The target was an HPr family phosphocarrier protein from Bacillota.

Target sequence, possibly a single domain (residues named without a prefix): MVRQIKLTQDQVQKFVSVTSKCDFDIDIYYNRYIVDAKSFLGVYGLDFSKSLAVSYEGYNQELEELLGDLAVAC

Starting antibody Fv (heavy chain H: and light chain L:, each numbered sequentially): VH: QVQLVQSGAEVKKPGSSVKVSCKASGGSFSRDAFSWVRQAPGQGLEWMGRIIIINDVPNYAQKFQGRVTITADKSTSTAYMELSSLRSEDTAVYYCARIADSEENLSLAFHYWGQGTLVTVSS VL: DIQMTQSPSSVSASVGDRVTITCRASQGVSNMFAWYQQTPGKAPKLLIYAASNLFSGVPSRFSGSGSGTDFTLTISSLQPEDFATYYCQQSYYLPSTFGPGTKVDIK

Backbone model:
Amino acid sequence: MVRQIKLTQDQVQKFVSVTSKCDFDIDIYYNRYIVDAKSFLGVYGLDFSKSLAVSYEGYNQELEELLGDLAVAC
Amino acid sequence: QVQLVQSGAEVKKPGSSVKVSCKASGGSFSRDAFSWVRQAPGQGLEWMGRIIIINDVPNYAQKFQGRVTITADKSTSTAYMELSSLRSEDTAVYYCARIADSEENLSLAFHYWGQGTLVTVSS
Amino acid sequence: DIQMTQSPSSVSASVGDRVTITCRASQGVSNMFAWYQQTPGKAPKLLIYAASNLFSGVPSRFSGSGSGTDFTLTISSLQPEDFATYYCQQSYYLPSTFGPGTKVDIK
């Protein structure tokens, strides 16, 4: 599963709080910069001007609601 | 357990450069961020910049843009700060500070500090 | 850049006194805010992170409060080892900025 999102600096704390509850790995990236979506410093260090890809295998309802709220229309 | 050991004091001439090292032990170097903060004699704390190790992308305070370079070497667990075109106003103690990455600590606070490196710039 | 102010710039106090230090940011910084203690000749030490959370190993007489633009550090009963300079810091905006410091001296 890959979801495209737009993230702002003030959303990072909520984002990581949700990803950290998931019992599966989650990656967030743009171009070649791939970081653990459960790492606050990793996510905080991303370029928020970019559309970000979130990649994972698994299901968590809170995560799906969060990513839906952050989604970028294609 | 976490320890930051900085390189020794330096005396420099105006116009030269200085490179300060910060050797980290304990914790996970590659998951953390390192900031550099300086303190002129009798003065307060001034943030210079940081590097988030995962991204290897530094951020600099505008005041130092063009004169400061912050880098890291994962193989030696060492962060570096280089300041060029030194002036007498750059005389200060230079600290490295570590921001530990923790799932329970959603913060950019500087959890651990090096001992400081005095850089004296004089003719 | 975010201007940080601290009040008072210095205070003379006795052991056992309650000391309150305030810090104001020129724009809202949420809870991306910390307090540090620095004794002469030593590196700063973290006291409070995320505006109100006590860092590991810090005595419970230290507490932090506030959000947005106005923040307070309180020492409920001053001890001899607490005579130092205290700095606030915001990390919400780049560059991160510190307050000018508050010196707490023996009366």

Nobody measured binding here; every structure and every effect came from a prediction model.

## Candidate 1: light chain 92

We began with L:Tyr92→Asp, and against the target this variant was predicted to perform on par with the running best. In CDR-L3, the tyrosine had rested against the target's Asp10 while its backbone hydrogen-bonded to Gln9. Aspartate lost the packing but kept the backbone bond, and L:Met32 settled against Phe40. The ring therefore seemed dispensable at this stage, though the tie gave no reason to replace it.

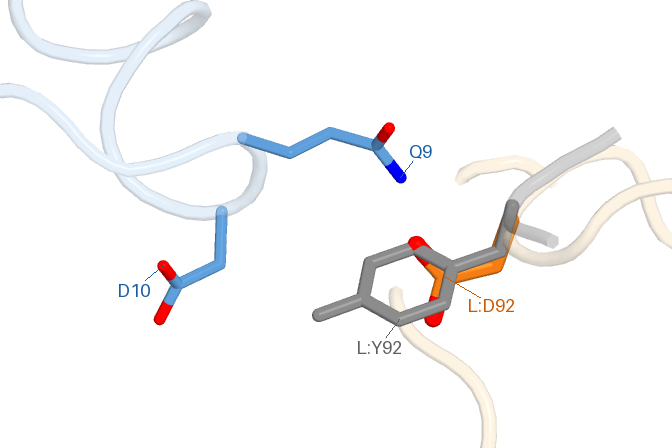
L:Tyr92→Asp beside Gln9 and Asp10, with the old side chain in gray, the new one in orange and target residues in blue. These views use one predicted model apiece and draw its polar contacts as dashes; the text follows the consensus of the predictions, so the two can differ.

## Candidate 2: light chain 91

Per the model, L:Ser91→Thr moved binding neither up nor down. Serine only grazed Tyr44, and threonine, with its extra methyl group, did no more. Next door, L:Tyr92 lost its packing on Asp10, again at no evident cost. Serine stayed.

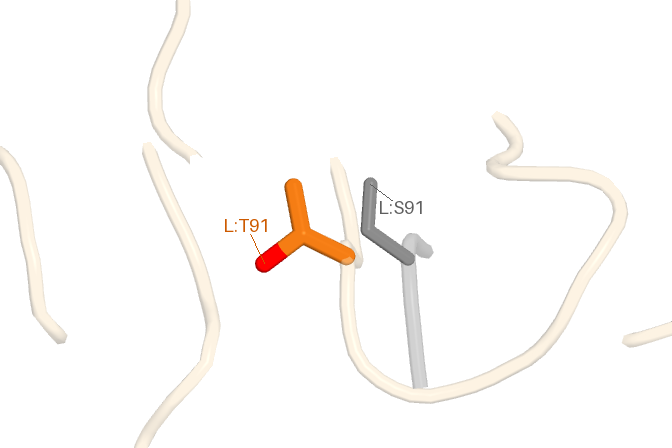
L:Ser91→Thr, with no target residue near enough to be drawn.

## Candidate 3: light chain 50

L:Ala50→Asn appeared beneficial to predicted binding. This CDR-L2 alanine had made no lasting contact, and asparagine merely brushed Gln13, so the position itself explained little.

The larger changes lay elsewhere. H:Asp101 packed against Phe40, H:Glu103 reached Ser20, and L:Tyr92 hydrogen-bonded to Asp10. In exchange, H:Ala33 left Leu41 and L:Asn31 lost its bond to Gln13. Perhaps a small polar side chain helped the surrounding loops sit more favorably. This candidate became the running best.

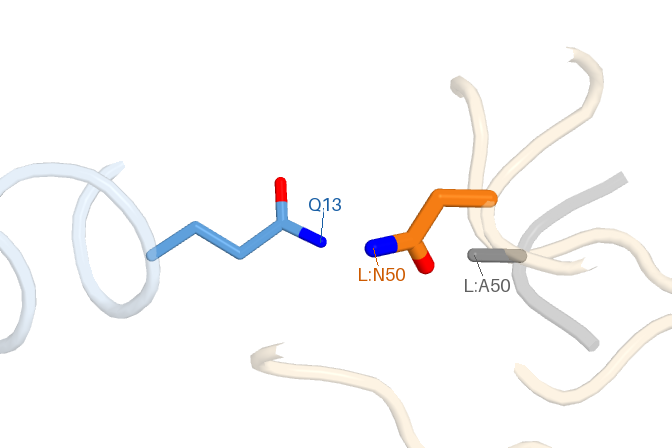
L:Ala50→Asn near the target's Gln13.

## Candidate 4: heavy chain 55

Against the running best, the H:Asn55→Tyr variant won on predicted affinity. By now the CDR-H2 asparagine had only a faint contact with Gly45. Tyrosine packed against Tyr30, Tyr33, Gly42 and Gly45, and hydrogen-bonded to the backbone of Gly42.

Glycines leave the main chain exposed, so a flat ring can lie close to them, and here there were aromatic neighbors as well. That fit probably accounted for the gain. Elsewhere, L:Asn31 recovered its bond to Gln13 and H:Asp101 stopped packing on Phe40. The tyrosine was carried forward along with L:Asn50.

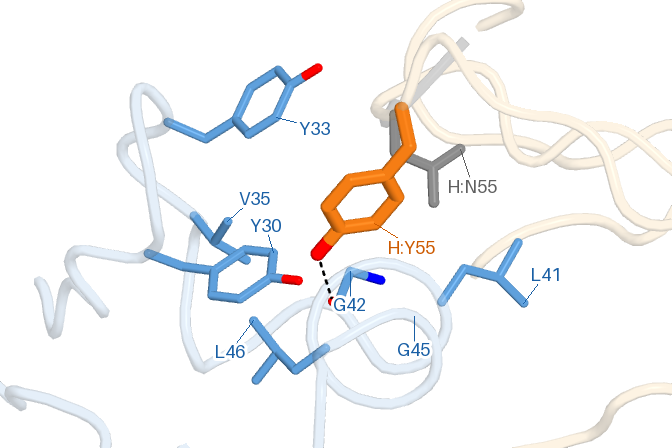
H:Asn55→Tyr among Tyr30, Tyr33, Val35, Gly42 and Gly45.

## Candidate 5: heavy chain 108

In the H:Leu108→Val variant, modelled recognition of the target was intact. This CDR-H3 leucine lay against Phe40 and Tyr44, and the shorter valine still reached both rings. The light chain also engaged further, with L:Met32 packing on Gln9 and Tyr44 and the backbone of L:Ser91 bonding to Tyr44. A smaller hydrophobic residue apparently sufficed, but it brought no net gain and the running best kept leucine.

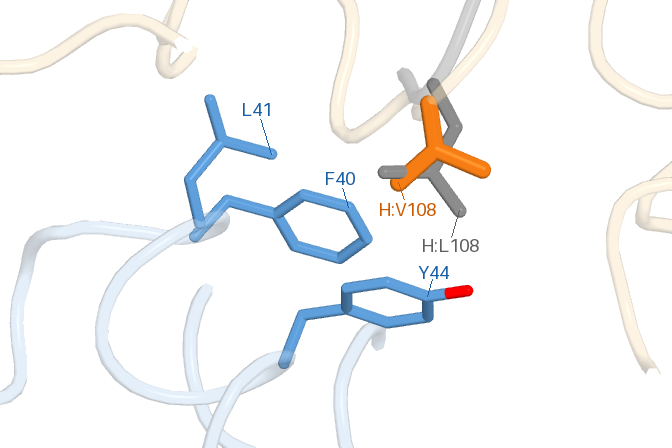
H:Leu108→Val beside Phe40, Leu41 and Tyr44.

## Candidate 6: heavy chain 107

With H:Ser107→Gly, predicted binding weakened. Neither residue did more than skim Phe40, but the neighbor H:Leu106 lost its backbone bond to Gln13 and its packing on Val16 and Ser17. New contacts from H:Glu103 to Ser20 and from H:Asn105 to Phe40 did not compensate. Glycine frees a backbone to take many shapes, so serine may have been helping to hold CDR-H3 against the target's helix. It was retained.

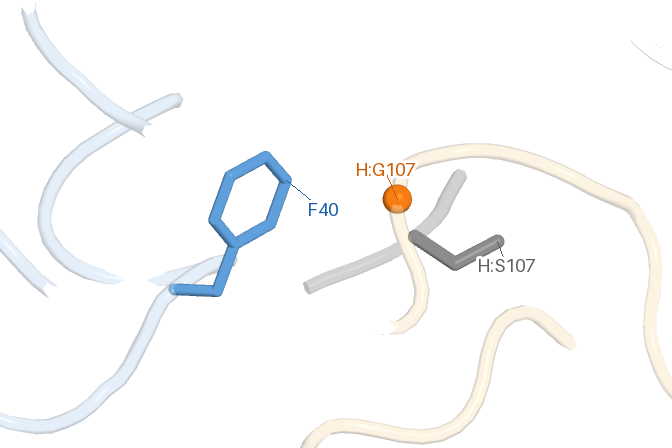
H:Ser107→Gly near the target's Phe40.

## Candidate 7: heavy chain 108

The H:Leu108→Gly variant was predicted to perform far worse than the running best. Without a side chain, this position hardly reached Phe40 or Tyr44. The losses spread, too: H:Asp101 stopped packing on Ser39, H:Leu106 left Val16, and H:Arg31 lost its salt bridge with Asp36.

L:Met32 and L:Ser91 engaged Tyr44, as they had with valine, without rescuing the design. The likely difference was that valine still covered the aromatic rings, while glycine left a gap and a looser loop. The replacement was dropped.

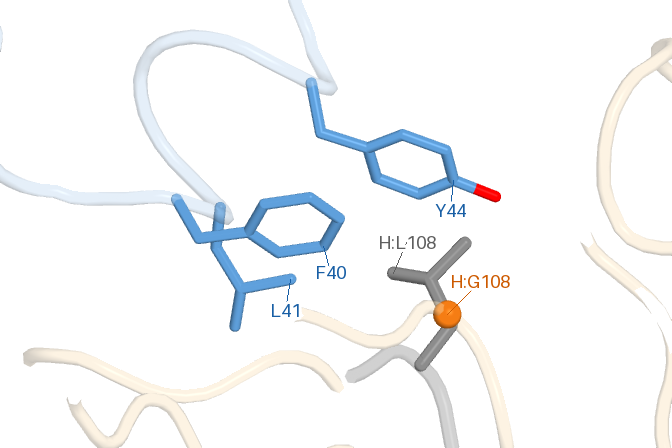
H:Leu108→Gly opposite Phe40, Leu41 and Tyr44.

## Candidate 8: light chain 50

After L:Asn50→Phe, computed binding moved downward. Phenylalanine packed against Gln13, which asparagine had only brushed, but H:Leu106 lost its backbone bond to that same glutamine and its contact with Ser17. The ring may have crowded the spot where CDR-H3 met the helix. Here, more direct contact came with a poorer prediction, and asparagine remained.

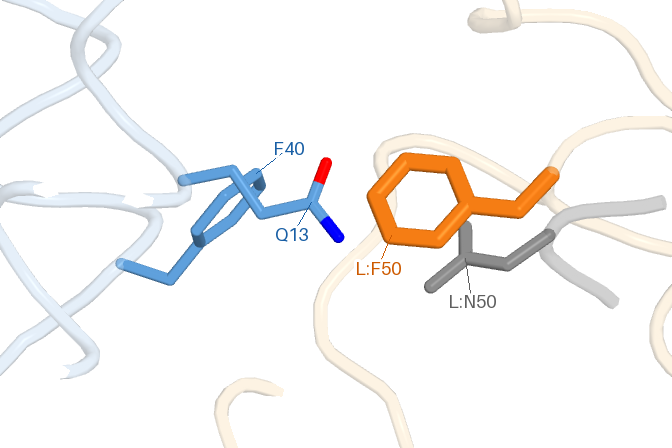
L:Asn50→Phe with the target's Gln13 and Phe40.

## Candidate 9: heavy chain 101 and 108

H:Asp101→Gln + H:Leu108→Asn appeared severely detrimental to predicted binding. The CDR-H3 aspartate had hydrogen-bonded to Ser39 and to the backbone of Phe40 and Leu41, an arrangement well suited to a carboxylate. Glutamine bonded instead to the backbone of Lys38 and Phe40, giving up the bonds to Ser39 and Leu41. Meanwhile, the polar H:Asn108 touched Phe40 but no longer packed on Tyr44.

Farther away, H:Tyr55 lost Tyr33, Gly45 and its bond to Gly42, and gained a bond to the backbone of Asp36, suggesting that the binder had shifted. Either replacement could have been responsible, and neither was kept.

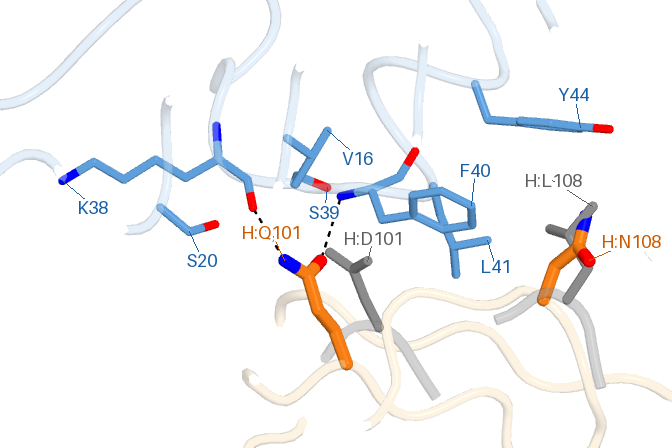
H:Asp101→Gln + H:Leu108→Asn with Lys38, Ser39, Phe40, Leu41 and Tyr44.

## Candidate 10: heavy chain 101 and 108

Against the running best, the H:Asp101→Glu + H:Leu108→Phe variant lost on predicted affinity. Glutamate preserved the aspartate's hydrogen bonds and added packing on Phe40. Phenylalanine kept Phe40 and Tyr44 and also reached Leu41. So the contacts did not explain the decline. Both side chains were larger and may have strained the fit, but their effects could not be separated, and both were discarded.

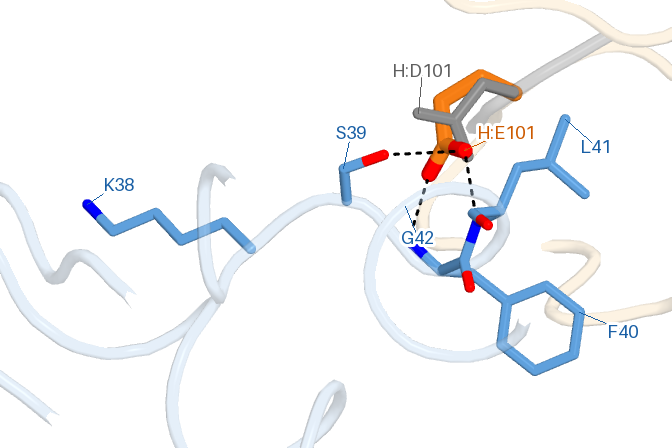
H:Asp101→Glu beside Lys38, Ser39, Phe40, Leu41 and Gly42.

## Candidate 11: heavy chain 106

In the H:Leu106→Met variant, predicted recognition of the target was essentially unchanged. Methionine, similarly hydrophobic but more flexible, kept the packing on Val16, Ser17 and Phe40 and the backbone bond to Gln13. Packing on Gln13 disappeared, as did the bond from L:Asn31 to that residue. Covering this patch seemed to matter more than the exact shape of the side chain. Leucine stayed.

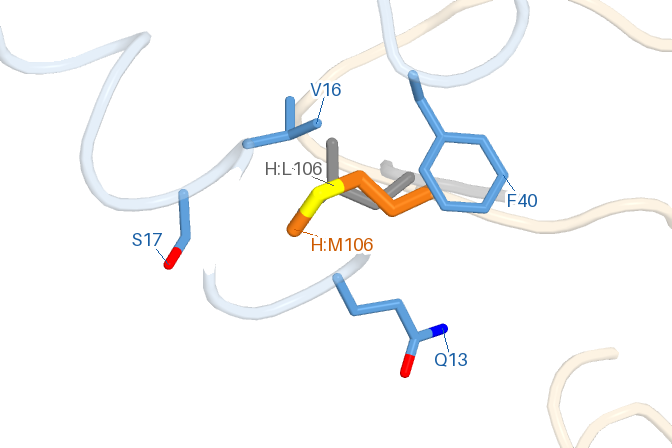
H:Leu106→Met against Gln13, Val16, Ser17 and Phe40.

## Candidate 12: heavy chain 31

With H:Arg31→Lys, modelled binding held steady. The CDR-H1 arginine had formed a salt bridge with Asp36, whereas lysine, despite its like charge, only grazed Leu41. The backbone of H:Tyr55 gained a bond to Tyr33, and L:Asn31 lost its bond to Gln13. Salt bridges exposed to water often contribute little, which may have been the case here. The running best kept arginine.

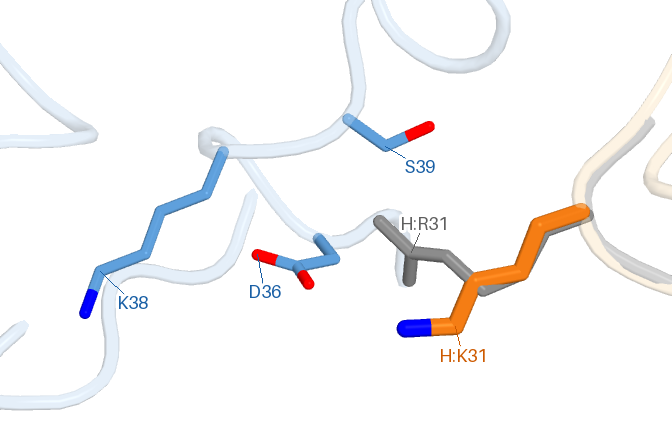
H:Arg31→Lys near Asp36, Lys38 and Ser39.

## Candidate 13: heavy chain 56

The H:Asp56→Ser variant was predicted to perform about as well as the running best. The CDR-H2 aspartate had paired with Arg32, while the short, neutral serine found no steady partner, and nothing else changed. This salt bridge also seemed to carry little weight. With no gain from the replacement, aspartate remained.

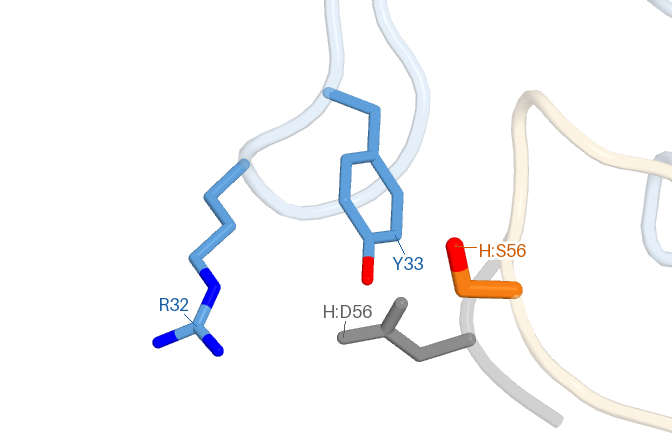
H:Asp56→Ser near Arg32 and Tyr33.

## Candidate 14: heavy chain 55 and 106

Per the model, H:Tyr55→Phe + H:Leu106→Tyr left binding about where it was. Lacking the hydroxyl, H:Phe55 lost the bond to Gly42 and the contact with Tyr30, but still packed on Tyr33, Gly42 and Gly45 and added Val35. H:Tyr106 behaved much as methionine had, keeping Val16, Ser17, Phe40 and the backbone bond to Gln13, while L:Asn31 again let go of Gln13.

Unless opposing effects cancelled, the ring mattered more than the hydroxyl at H:55, and H:106 had room for an aromatic residue. The pair was not adopted.

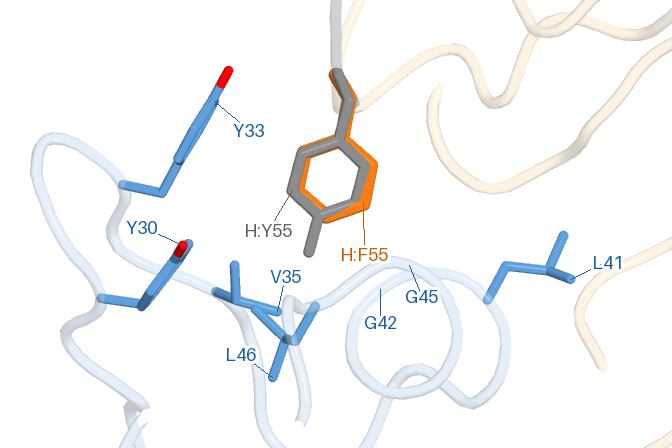
H:Tyr55→Phe among Tyr30, Tyr33, Val35, Gly42 and Gly45.

## Candidate 15: heavy chain 108 and light chain 32

H:Leu108→Val + L:Met32→Glu appeared beneficial to binding in the model. The CDR-L1 methionine had made only glancing contact with Gln13 and Phe40. Glutamate packed against Gln9 and Tyr44 and hydrogen-bonded to both, its carboxylate being a natural partner for an amide and a phenolic hydroxyl. Valine kept Tyr44 but gave up Phe40. Elsewhere, H:Asp56 bonded to Tyr33, and L:Ser30 to Asp10.

Valine alone had tied on this same background, which pointed to glutamate as the source of the gain. Glutamate was never tried alone, however, and may have needed the room that valine left. Both replacements entered the running best.

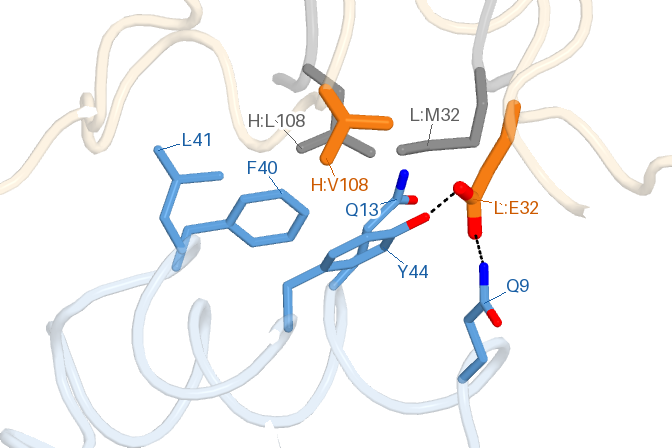
H:Leu108→Val + L:Met32→Glu with Gln9, Gln13, Phe40, Leu41 and Tyr44.

## Candidate 16: heavy chain 50

Against the running best, the H:Arg50→Leu variant lost heavily on predicted affinity. The CDR-H2 arginine had scarcely touched Tyr44, and leucine made no stable contact. Yet H:Asp56 lost its salt bridge with Arg32 and its hydrogen bonds to Tyr33, while L:Asn50 gained a bond to Gln13.

Since removing that salt bridge had earlier cost little, it was unlikely to be the whole explanation. Arginine may have supported the shape of the binding site or its charge balance, though the contacts could not settle this. It was retained.

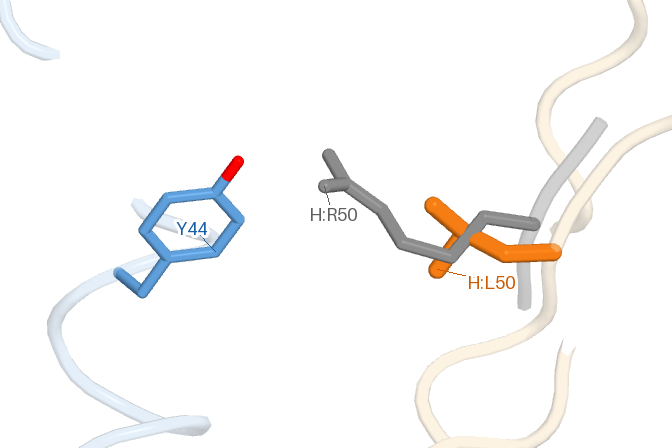
H:Arg50→Leu near the target's Tyr44.

## The resulting design

The best design overall was candidate 15, carrying L:Ala50→Asn + H:Asn55→Tyr + H:Leu108→Val + L:Met32→Glu. It was predicted to bind far better than the starting antibody, and the model was confident in its interface.

Final sequence: VH: QVQLVQSGAEVKKPGSSVKVSCKASGGSFSRDAFSWVRQAPGQGLEWMGRIIIIYDVPNYAQKFQGRVTITADKSTSTAYMELSSLRSEDTAVYYCARIADSEENLSVAFHYWGQGTLVTVSS VL: DIQMTQSPSSVSASVGDRVTITCRASQGVSNEFAWYQQTPGKAPKLLIYNASNLFSGVPSRFSGSGSGTDFTLTISSLQPEDFATYYCQQSYYLPSTFGPGTKVDIK

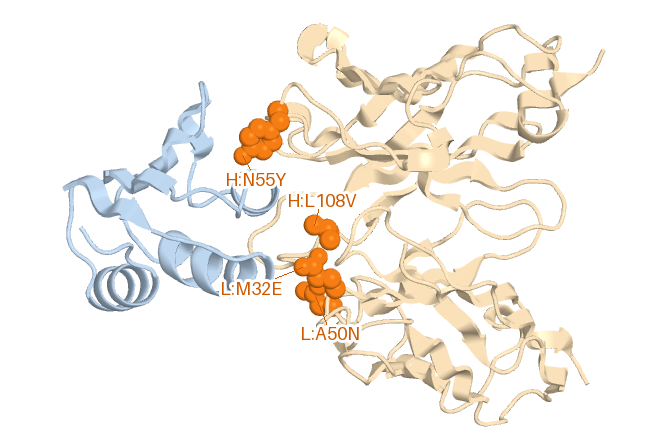
The final complex, with the target in pale blue, the binder in pale orange and the side chains that differ from the start as orange spheres.

## What the target wanted

The predictions favored hydrophobic cover for the target's Phe40, Leu41 and Tyr44. H:Ile52 and H:Ile99, never varied, packed on Leu41. H:106 covered Phe40 and accepted leucine, methionine or, in a paired change, tyrosine. H:108 did best with leucine or valine against Tyr44. Alongside these, an aromatic ring at H:55 suited the surface formed by Tyr33, Gly42 and Gly45.

Among polar residues, the model favored aspartate at H:101, facing Ser39 and the backbone of Phe40 and Leu41, although its alternatives were tested only in pairs. It also favored glutamate at L:32, together with H:Val108, to engage Gln9 and Tyr44, and the modest asparagine at L:50. The salt bridges to Asp36 and Arg32 each looked expendable when tested.

The predictions argued against glycine at H:107 or H:108, a bulky ring at L:50, and changing H:101 and H:108 together to either amides or larger side chains. They also favored leaving H:Arg50 in place, a residue that hardly touched the target but whose replacement was predicted to be very costly.